# Side-chain replacements in a nanobody against a VapC family toxin

The binder covered a patch of helix and loop near the N-terminus of its target, a type II toxin-antitoxin system VapC family toxin from Gemmatimonadota, and reached a neighbouring strand and a more distant loop. It was a 119-residue nanobody, numbered here sequentially rather than by an antibody scheme. Every structure and binding outcome below was computed, not measured.

Target sequence: MRLLLDTPVALWWDEGAPLAQPAVDAIVGADQVFVSAVSAWELEAKAAAGRVRSKRTLADVIRDGGFEELPLTVAHCRQLASLPRQHRDPFDRLLIAQAMAEDLMLVTRNAVLSAYRVRTVWA

Starting binder: QVKLQESGGGLVQPGESLTLSCAVSVRAFRDFLIGWYRQAPGKQREMVASIEGGGEAKYLDSVKGRFTVSRDNTKNTVKLQMNSLKPEDTAIYYCNANWRRKRTAGDYWGQGTQVTVSS

Predicted starting complex, target first:
């Protein structure tokens, strides 16, 4: 199984915050766990708005979690065209597009994302 | 998809030896405390041996000196060498992988392998 963590899940994992047991089990037993460059963009956007969260960088989170960075590609961006326009958060939409393009299961606590044609694990 | 697969069980005579093996399908194997547990019919499951990621092992008093646990963190395997087996060692032997980080934990069990020592 190959996973993509949404941004808060990656952070919650790093700090040892509670996650739903199916998400813990999925992350622990996965072949690969990705964290997207889109998440880095989201965190930079939030930091620019005065929402400084952590002394740890996303690179630290990826390294210490044994995760892999998933770069954002033109192909991922083109996948956006296949998405319904129900959800307007550009970060979420890009994560969904990446998960679809790369055949990844998305680990998230955002129920709205389960409305898309992407497999999800509730965090 | 966490999977623990035990192997190496069987029927032996008293005084003989067996090696049990457990393959553990987790990403960060070194972070897990791996344990061997056993359960005889009508008895409660008891811890036989455990081994931390760094190799520190603990043993049930009745098996000290006879059993040795070891791990290979590159192959995600743990072995239990059981020497000088006795009829009272007859049980189903289970591999356990346990992991804890603050408020997050995983506790995973194999299906077990039967060890029978003739009386």
């Amino acid at each position: 199984m190959r996973l993509l963590l949404d941004t808060p899940v990656a952070l919650w994992w790093d700090e040892g915050a509670p996650l739903a047991q199916p998400a813990v089990d999925a992350i622990v037993g996965a072949d690969q766990v990705f964290v997207s460059a889109v998440s880095a963009w989201e965190l930079e956007a939030k930091a620019a708005a005065g929402r400084v969260r952590s002394k740890r960088t996303l690179a630290d989170v990826i390294r210490d979690g044994g995760f892999e960075e998933l770069p954002l590609t033109v192909a991922h961006c083109r996948q956006l065209a296949s998405l319904p326009r129900q959800h307007r958060d550009p970060f979420d939409r890009l994560l969904i597009a990446q998960a679809m393009a790369e055949d990844l299961m998305l680990v998230t606590r955002n129920a709205v994302l389960s409305a898309y044609r992407v497999r999800t694990v509730w965090a | 998809q966490v999977k623990l697969q035990e192997s190496g069980g069987g029927l032996v005579q008293p005084g003989e030896s067996l090696t049990l093996s457990c393959a553990v399908s987790v990403r960060a194997f070194r972070d897990f405390l791996i344990g061997w547990y056993r359960q005889a019919p009508g008895k409660q499951r008891e811890m036989v041996a455990s081994i931390e990621g760094g190799g520190e092992a603990k043993y049930l008093d009745s098996v000290k000196g006879r059993f040795t646990v070891s791990r290979d963190n590159t192959k995600n395997t743990v072995k239990l060498q059981m020497n000088s087996l006795k009829p009272e060692d007859t049980a189903i032997y289970y591999c356990n992988a346990n992991w804890r980080r603050k408020r997050t934990a995983g506790d995973y069990w194999g299906q077990g392998t039967q060890v029978t020592v003739s009386s």

Each variant was built from the current lead, initially the starting binder, and compared with it. Residues belong to the binder unless assigned to the target.

## 1. Arg27Thr and Gly106Glu

Arg27, in CDR1, hydrogen-bonded to the backbone of target Ile27, Val28, Gly65 and Gly66 and lay against target Ala30, Val33 and Phe67. Gly106, in CDR3, only grazed target Gln21. When Arg27Thr and Gly106Glu were introduced, predicted binding was greatly weakened. No reliable pose emerged. Threonine probably lacked arginine's reach, although the glutamate may also have contributed.

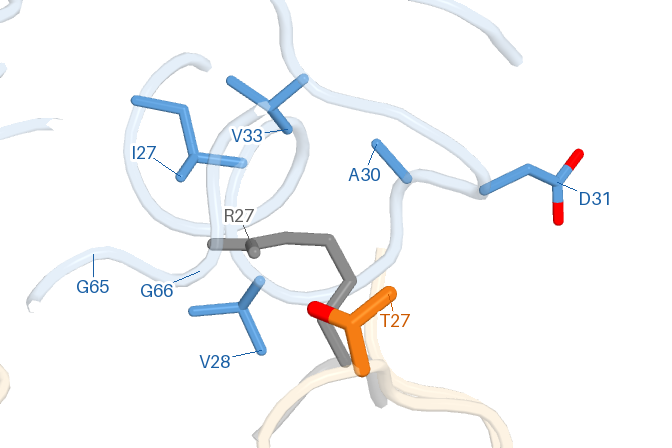
Arg27Thr overlaid on the earlier pose near target Ile27, Val28, Gly65 and Gly66, with the old side chain gray, the new one orange and target residues blue. Only one of the repeated predictions is pictured each time, with dashes for its possible hydrogen bonds; the text counts only contacts that most of the models share.

## 2. Arg101Phe and Arg103Ser

In CDR3, Arg101 hydrogen-bonded to the backbone of target Trp13 and Asp14, while Arg103 paired backbone to backbone with target Gly16 and rested on target Pro18. Under these replacements the modelled interface became stronger, and the variant became the lead. Phe101 lay on target Gly16, Ser103 kept its predecessor's contacts, and Trp99 lost touch with target Val24. A flat ring may suit the exposed glycine backbone, but the contacts did not clearly explain the gain.

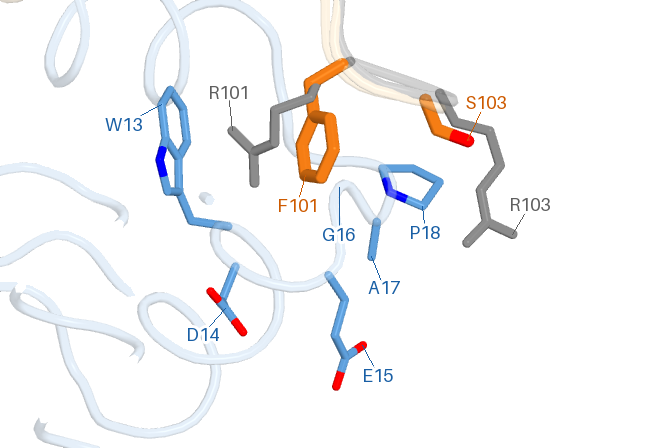
Arg101Phe and Arg103Ser beside target Trp13 to Pro18.

## 3. Val26Asn and Tyr108Pro

Val26 (CDR1) and Tyr108 (CDR3) both leaned on target Val28, and Tyr108 also hydrogen-bonded to target Asp25. The variant's predicted binding was judged far worse than the lead's. Its placement was uncertain. Asparagine is more polar than valine, and proline cannot donate a hydrogen bond, so either could have been responsible.

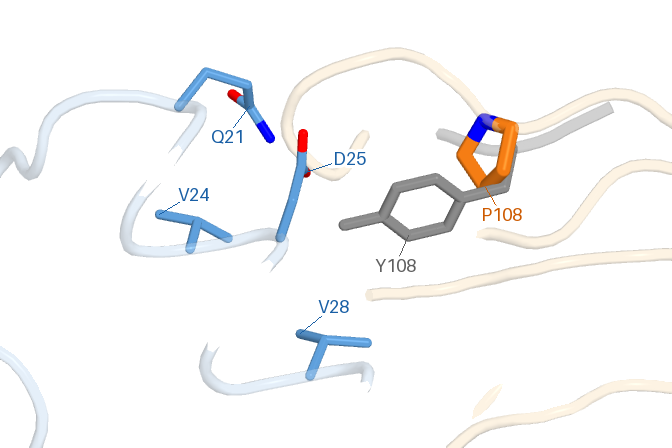
Tyr108Pro overlaid on the earlier pose near target Asp25 and Val28.

## 4. Arg27Val and Ser103Ile

Arg27 bridged the target's Ile27 and Gly65 regions, and Ser103 met target Gly16 and Pro18. The replacements made the binder bind much worse in the prediction. No dependable complex was obtained. Valine cannot form side-chain hydrogen bonds, a plausible cause that could not be separated from Ser103Ile.

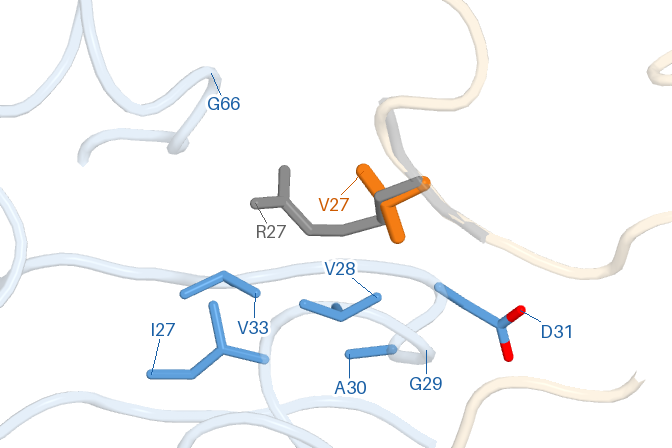
Arg27Val overlaid on the earlier pose near target Ile27, Val28, Val33 and Gly66.

## 5. Phe101Thr

Phe101 covered target Gly16. Engineered into the current lead, Phe101Thr sharply loosened predicted binding. Thr101 made no lasting target contact, and Ser103 lost its hold on target Gly16 and Pro18. A large side chain here apparently helped seat the neighbouring stretch of CDR3.

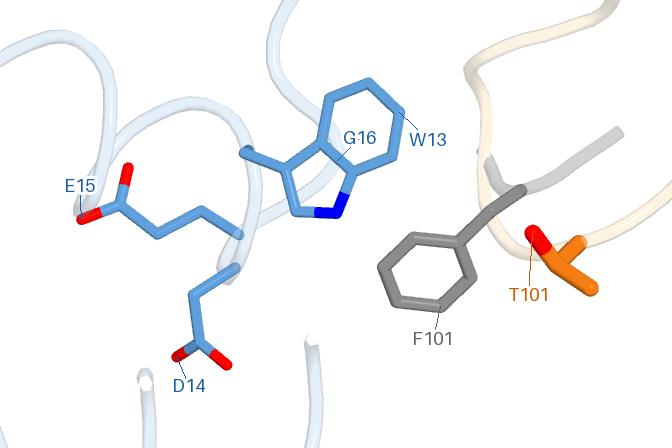
Phe101Thr beside target Trp13 to Gly16.

## 6. Ser103Tyr and Thr104Met

Ser103 touched target Gly16 and Pro18, and Thr104 touched target Val24. When both were replaced, predicted binding improved, and this variant took the lead. Tyr103 retained the serine's contacts, while Met104 reached target Trp13, Gly16, Leu19 and Val24. Trp99 regained target Val24, and Phe101 added target Glu15. Fuller packing probably helped, though neither replacement was isolated.

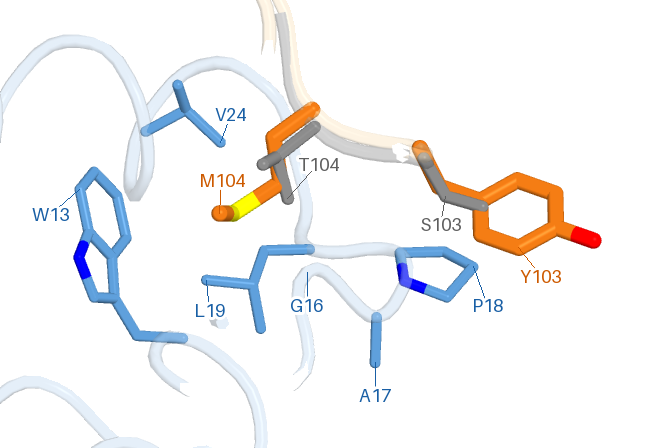
Thr104Met and Ser103Tyr among target Trp13, Gly16, Pro18, Leu19 and Val24.

## 7. Tyr103Phe

Tyr103 lay on target Pro18 and shared a backbone hydrogen bond with target Gly16. Under Tyr103Phe the computed interface became neither appreciably stronger nor weaker, so the lead kept tyrosine. Phe103 made the same contacts, suggesting that the hydroxyl mattered little.

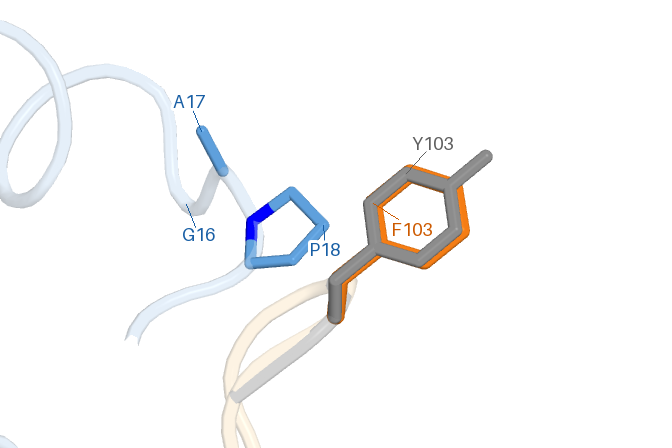
Tyr103Phe beside target Gly16, Ala17 and Pro18.

## 8. Arg27Asp and Lys102Asn

Arg27 bonded to the backbone of target Ile27, Val28 and Gly65. Lys102, in CDR3, bonded to that of target Glu15 and touched target Gly16. Predicted binding for this variant was judged far worse. It could not be positioned reliably. Aspartate is short and cannot donate to backbone carbonyls, which may explain the loss, although Lys102Asn was a possible contributor.

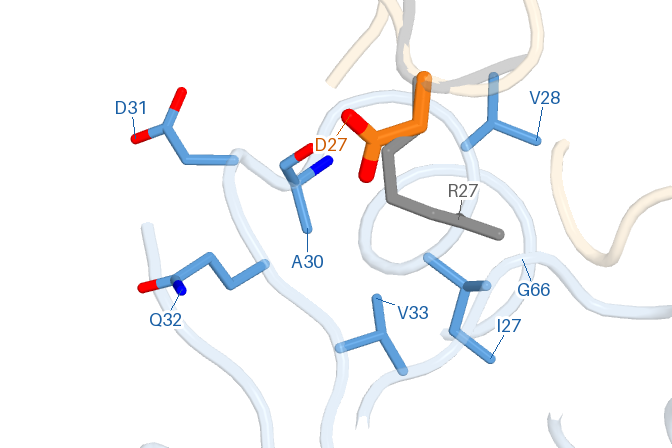
Arg27Asp overlaid on the earlier pose near target Ile27, Val28, Val33 and Gly66.

## 9. Phe101Ala and Tyr108Ile

Phe101 rested on target Glu15 and Gly16, and Tyr108 on target Asp25 and Val28. Together the replacements were predicted to make the binder bind much worse. The pose was unresolved. Removing both rings probably cost packing in separate places, along with the hydrogen bond to target Asp25.

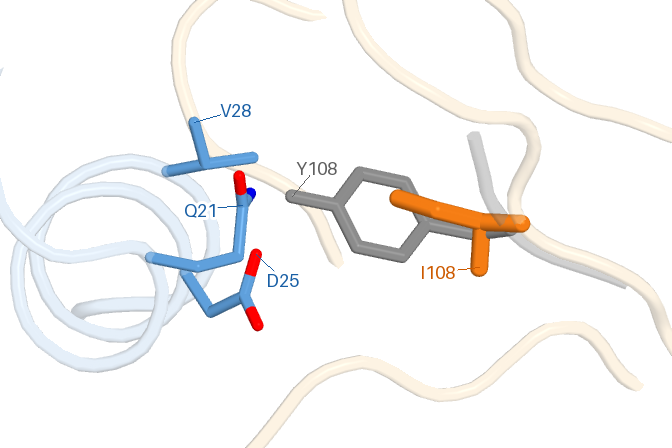
Tyr108Ile overlaid on the earlier pose near target Gln21, Asp25 and Val28.

## 10. Met104Gln

Met104 sat among target Trp13, Gly16, Leu19 and Val24. Engineered into the current lead, Met104Gln tightened predicted binding and was carried forward. Gln104 still touched target Trp13 and Gly16 and now hydrogen-bonded to the backbone of target Trp12 and Ala17. The amide apparently satisfied polar backbone groups, outweighing the lost contacts with target Leu19 and Val24 and between Phe101 and target Glu15.

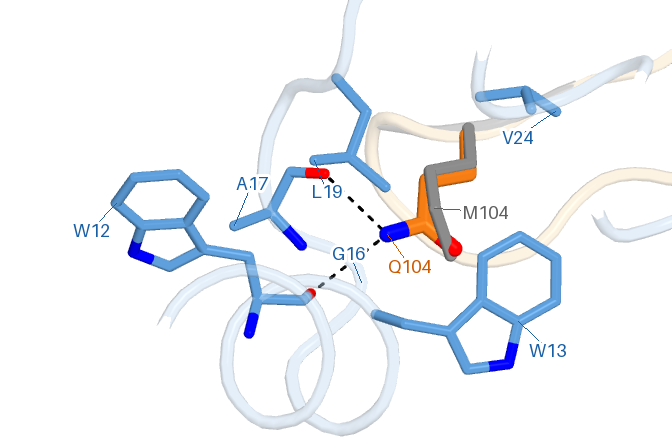
Met104Gln among target Trp12, Trp13, Gly16 and Ala17.

## 11. Phe32Leu and Trp99His

Phe32 (CDR1) touched target Val28, and Trp99 (CDR3) spanned target Trp13, Val24 and Val28. When both replacements were introduced, predicted binding was severely weakened. No trustworthy pose was found. The smaller side chains probably covered this hydrophobic patch poorly, but their separate effects were unknown.

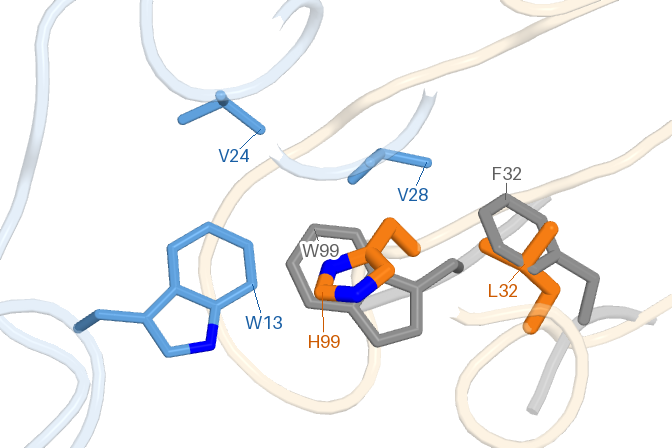
Trp99His and Phe32Leu beside target Trp13, Val24 and Val28.

## 12. Tyr108Leu

Tyr108 hydrogen-bonded to target Asp25 and lay against it and target Val28. Under Tyr108Leu the modelled interface became far weaker. The binder had no settled placement. As with the proline and isoleucine variants, an aliphatic side chain seemed unable to replace the ring and hydroxyl.

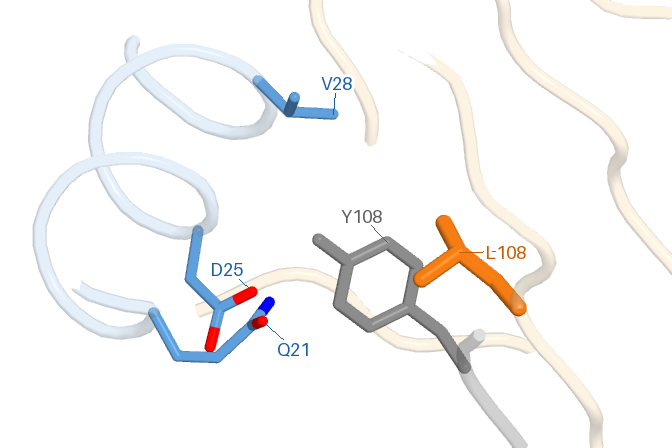
Tyr108Leu beside target Gln21, Asp25 and Val28.

## 13. Val26Leu and Gln104Lys

Val26 touched target Val28, and Gln104 bonded to the backbone of target Trp12 and Ala17. Compared with the lead, the variant's predicted binding was judged far worse. Its pose was unreliable. Lysine may have placed a charge in a partly hydrophobic site, or leucine may have crowded target Val28.

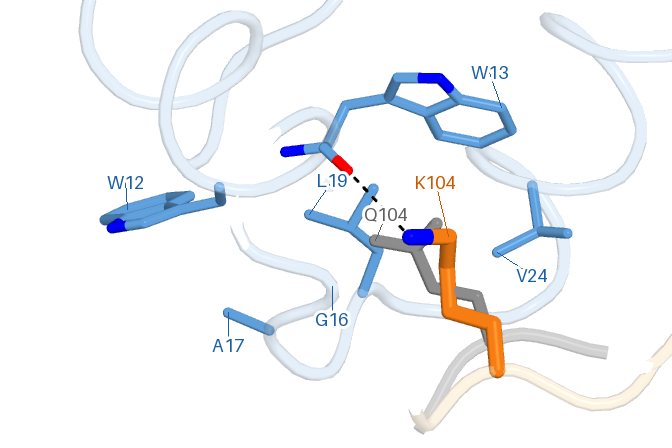
Gln104Lys among target Trp12, Trp13, Ala17, Leu19 and Val24.

## 14. Phe101Arg and Tyr103Thr

Phe101 covered target Gly16, and Tyr103 met target Gly16 and Pro18. These replacements made the binder bind worse in the model. Arg101 recovered its bonds to the backbone of target Trp13 and Asp14, and Thr103 kept the old contacts while adding bonds to the backbone of target Gly16 and Ala17. These exposed hydrogen bonds, which compete with water, may have been worth less than the aromatic packing.

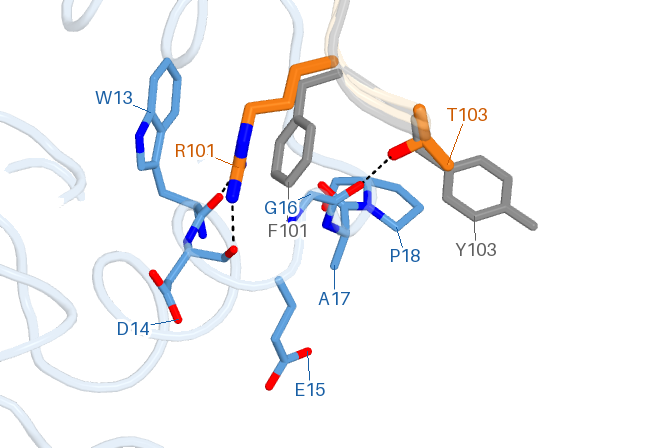
Tyr103Thr and Phe101Arg beside target Trp13 to Pro18.

## 15. Tyr103Phe and Gly106Tyr

Tyr103 engaged target Gly16 and Pro18, while Gly106 only brushed target Gln21. Engineered into the current lead, the pair greatly loosened predicted binding. Tyr106 reached target Val24 as Trp99 lost it, Phe103 merely skimmed target Glu15, and Phe101 shifted from target Gly16 to Trp13. Since Tyr103Phe was neutral in an earlier lead, the added bulk at 106 probably displaced the loop.

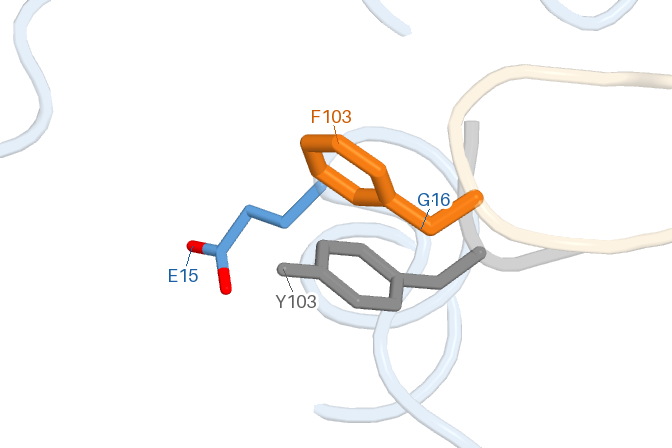
Tyr103Phe near target Glu15 and Gly16, with the old binder overlaid on the new pose.

## 16. Phe101Trp and Ala105Gly

Phe101 rested on target Gly16, and the Ala105 backbone hydrogen-bonded to target Gln21. When both were replaced, predicted binding was weakened. The new residues kept these contacts, leaving the loss unexplained, although glycine may have made the loop more flexible.

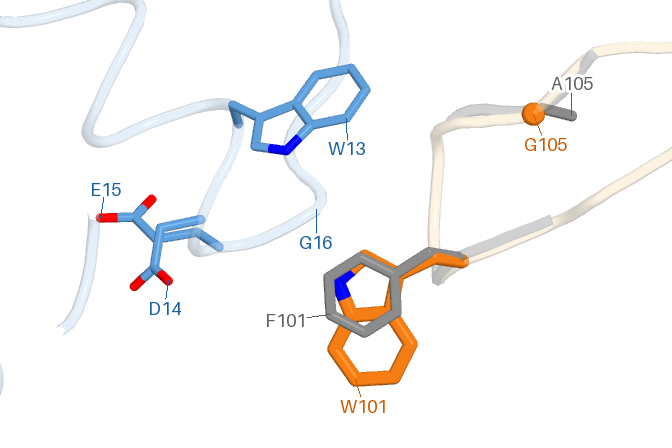
Phe101Trp and Ala105Gly with target Trp13 to Gly16.

## 17. Arg27Trp and Gln104Ile

Arg27 bonded to the backbone of target Val28, Gly65 and Gly66, and Gln104 to that of target Trp12 and Ala17. Under these replacements the computed interface became much weaker. Trp27 kept the backbone pairing with target Val28 and touched target Trp13 and Gly65, but left target Ala30, Val33 and Phe67. Ile104 packed broadly, from target Trp13 to Val24. Nonpolar contact apparently could not make up for the side-chain hydrogen bonds lost across the two positions.

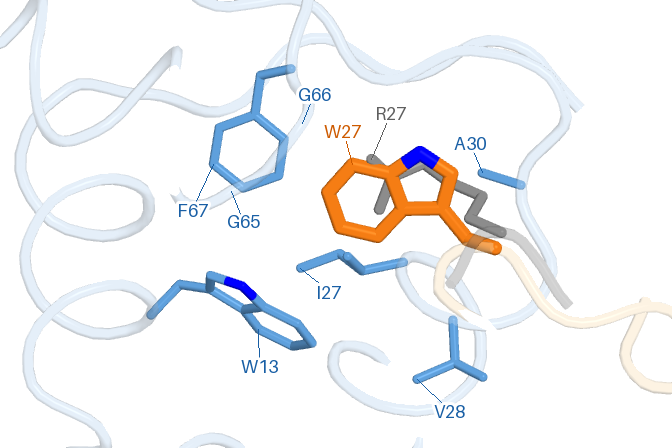
Arg27Trp among target Trp13, Val28, Gly65 and Phe67.

## The final design

Variant 10 was the best overall. It differed from the start by Arg101Phe, Arg103Tyr and Thr104Gln, had a confidently modelled interface, and was predicted to bind far better.

Final binder: QVKLQESGGGLVQPGESLTLSCAVSVRAFRDFLIGWYRQAPGKQREMVASIEGGGEAKYLDSVKGRFTVSRDNTKNTVKLQMNSLKPEDTAIYYCNANWRFKYQAGDYWGQGTQVTVSS

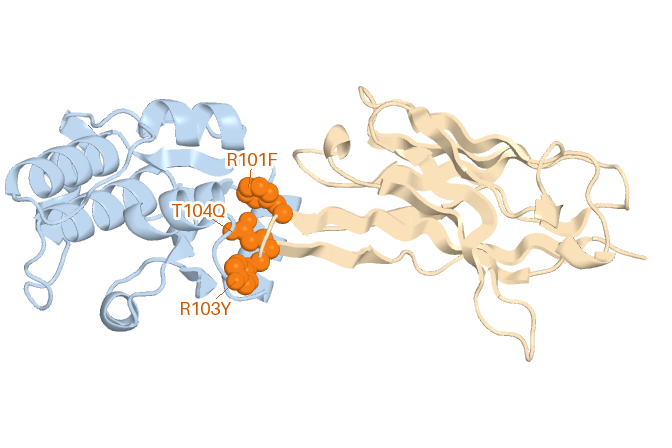
The final complex, with the target pale blue, the binder pale orange and side chains that differ from the start as orange spheres.

## What the target favored

The predictions favored a hydrophobic cluster of Val2, Val26, Phe32, Trp99 and Tyr108 around target Val28, with Tyr108 also donating a hydrogen bond to target Asp25. They favored the long, hydrogen-bonding Arg27 reaching target Gly65 and Gly66. Every variant lacking it fared far worse, though each carried another replacement.

Along the target's Gly16 loop, the models preferred phenylalanine at 101, an aromatic ring at 103 over target Pro18, and glutamine at 104 bonded to the backbone of target Trp12 and Ala17. Single replacements argued against threonine at 101 and leucine at 108. Paired replacements argued, less directly, against smaller rings or aliphatic residues at 32 and 99, lysine or isoleucine at 104, and bulk at 106.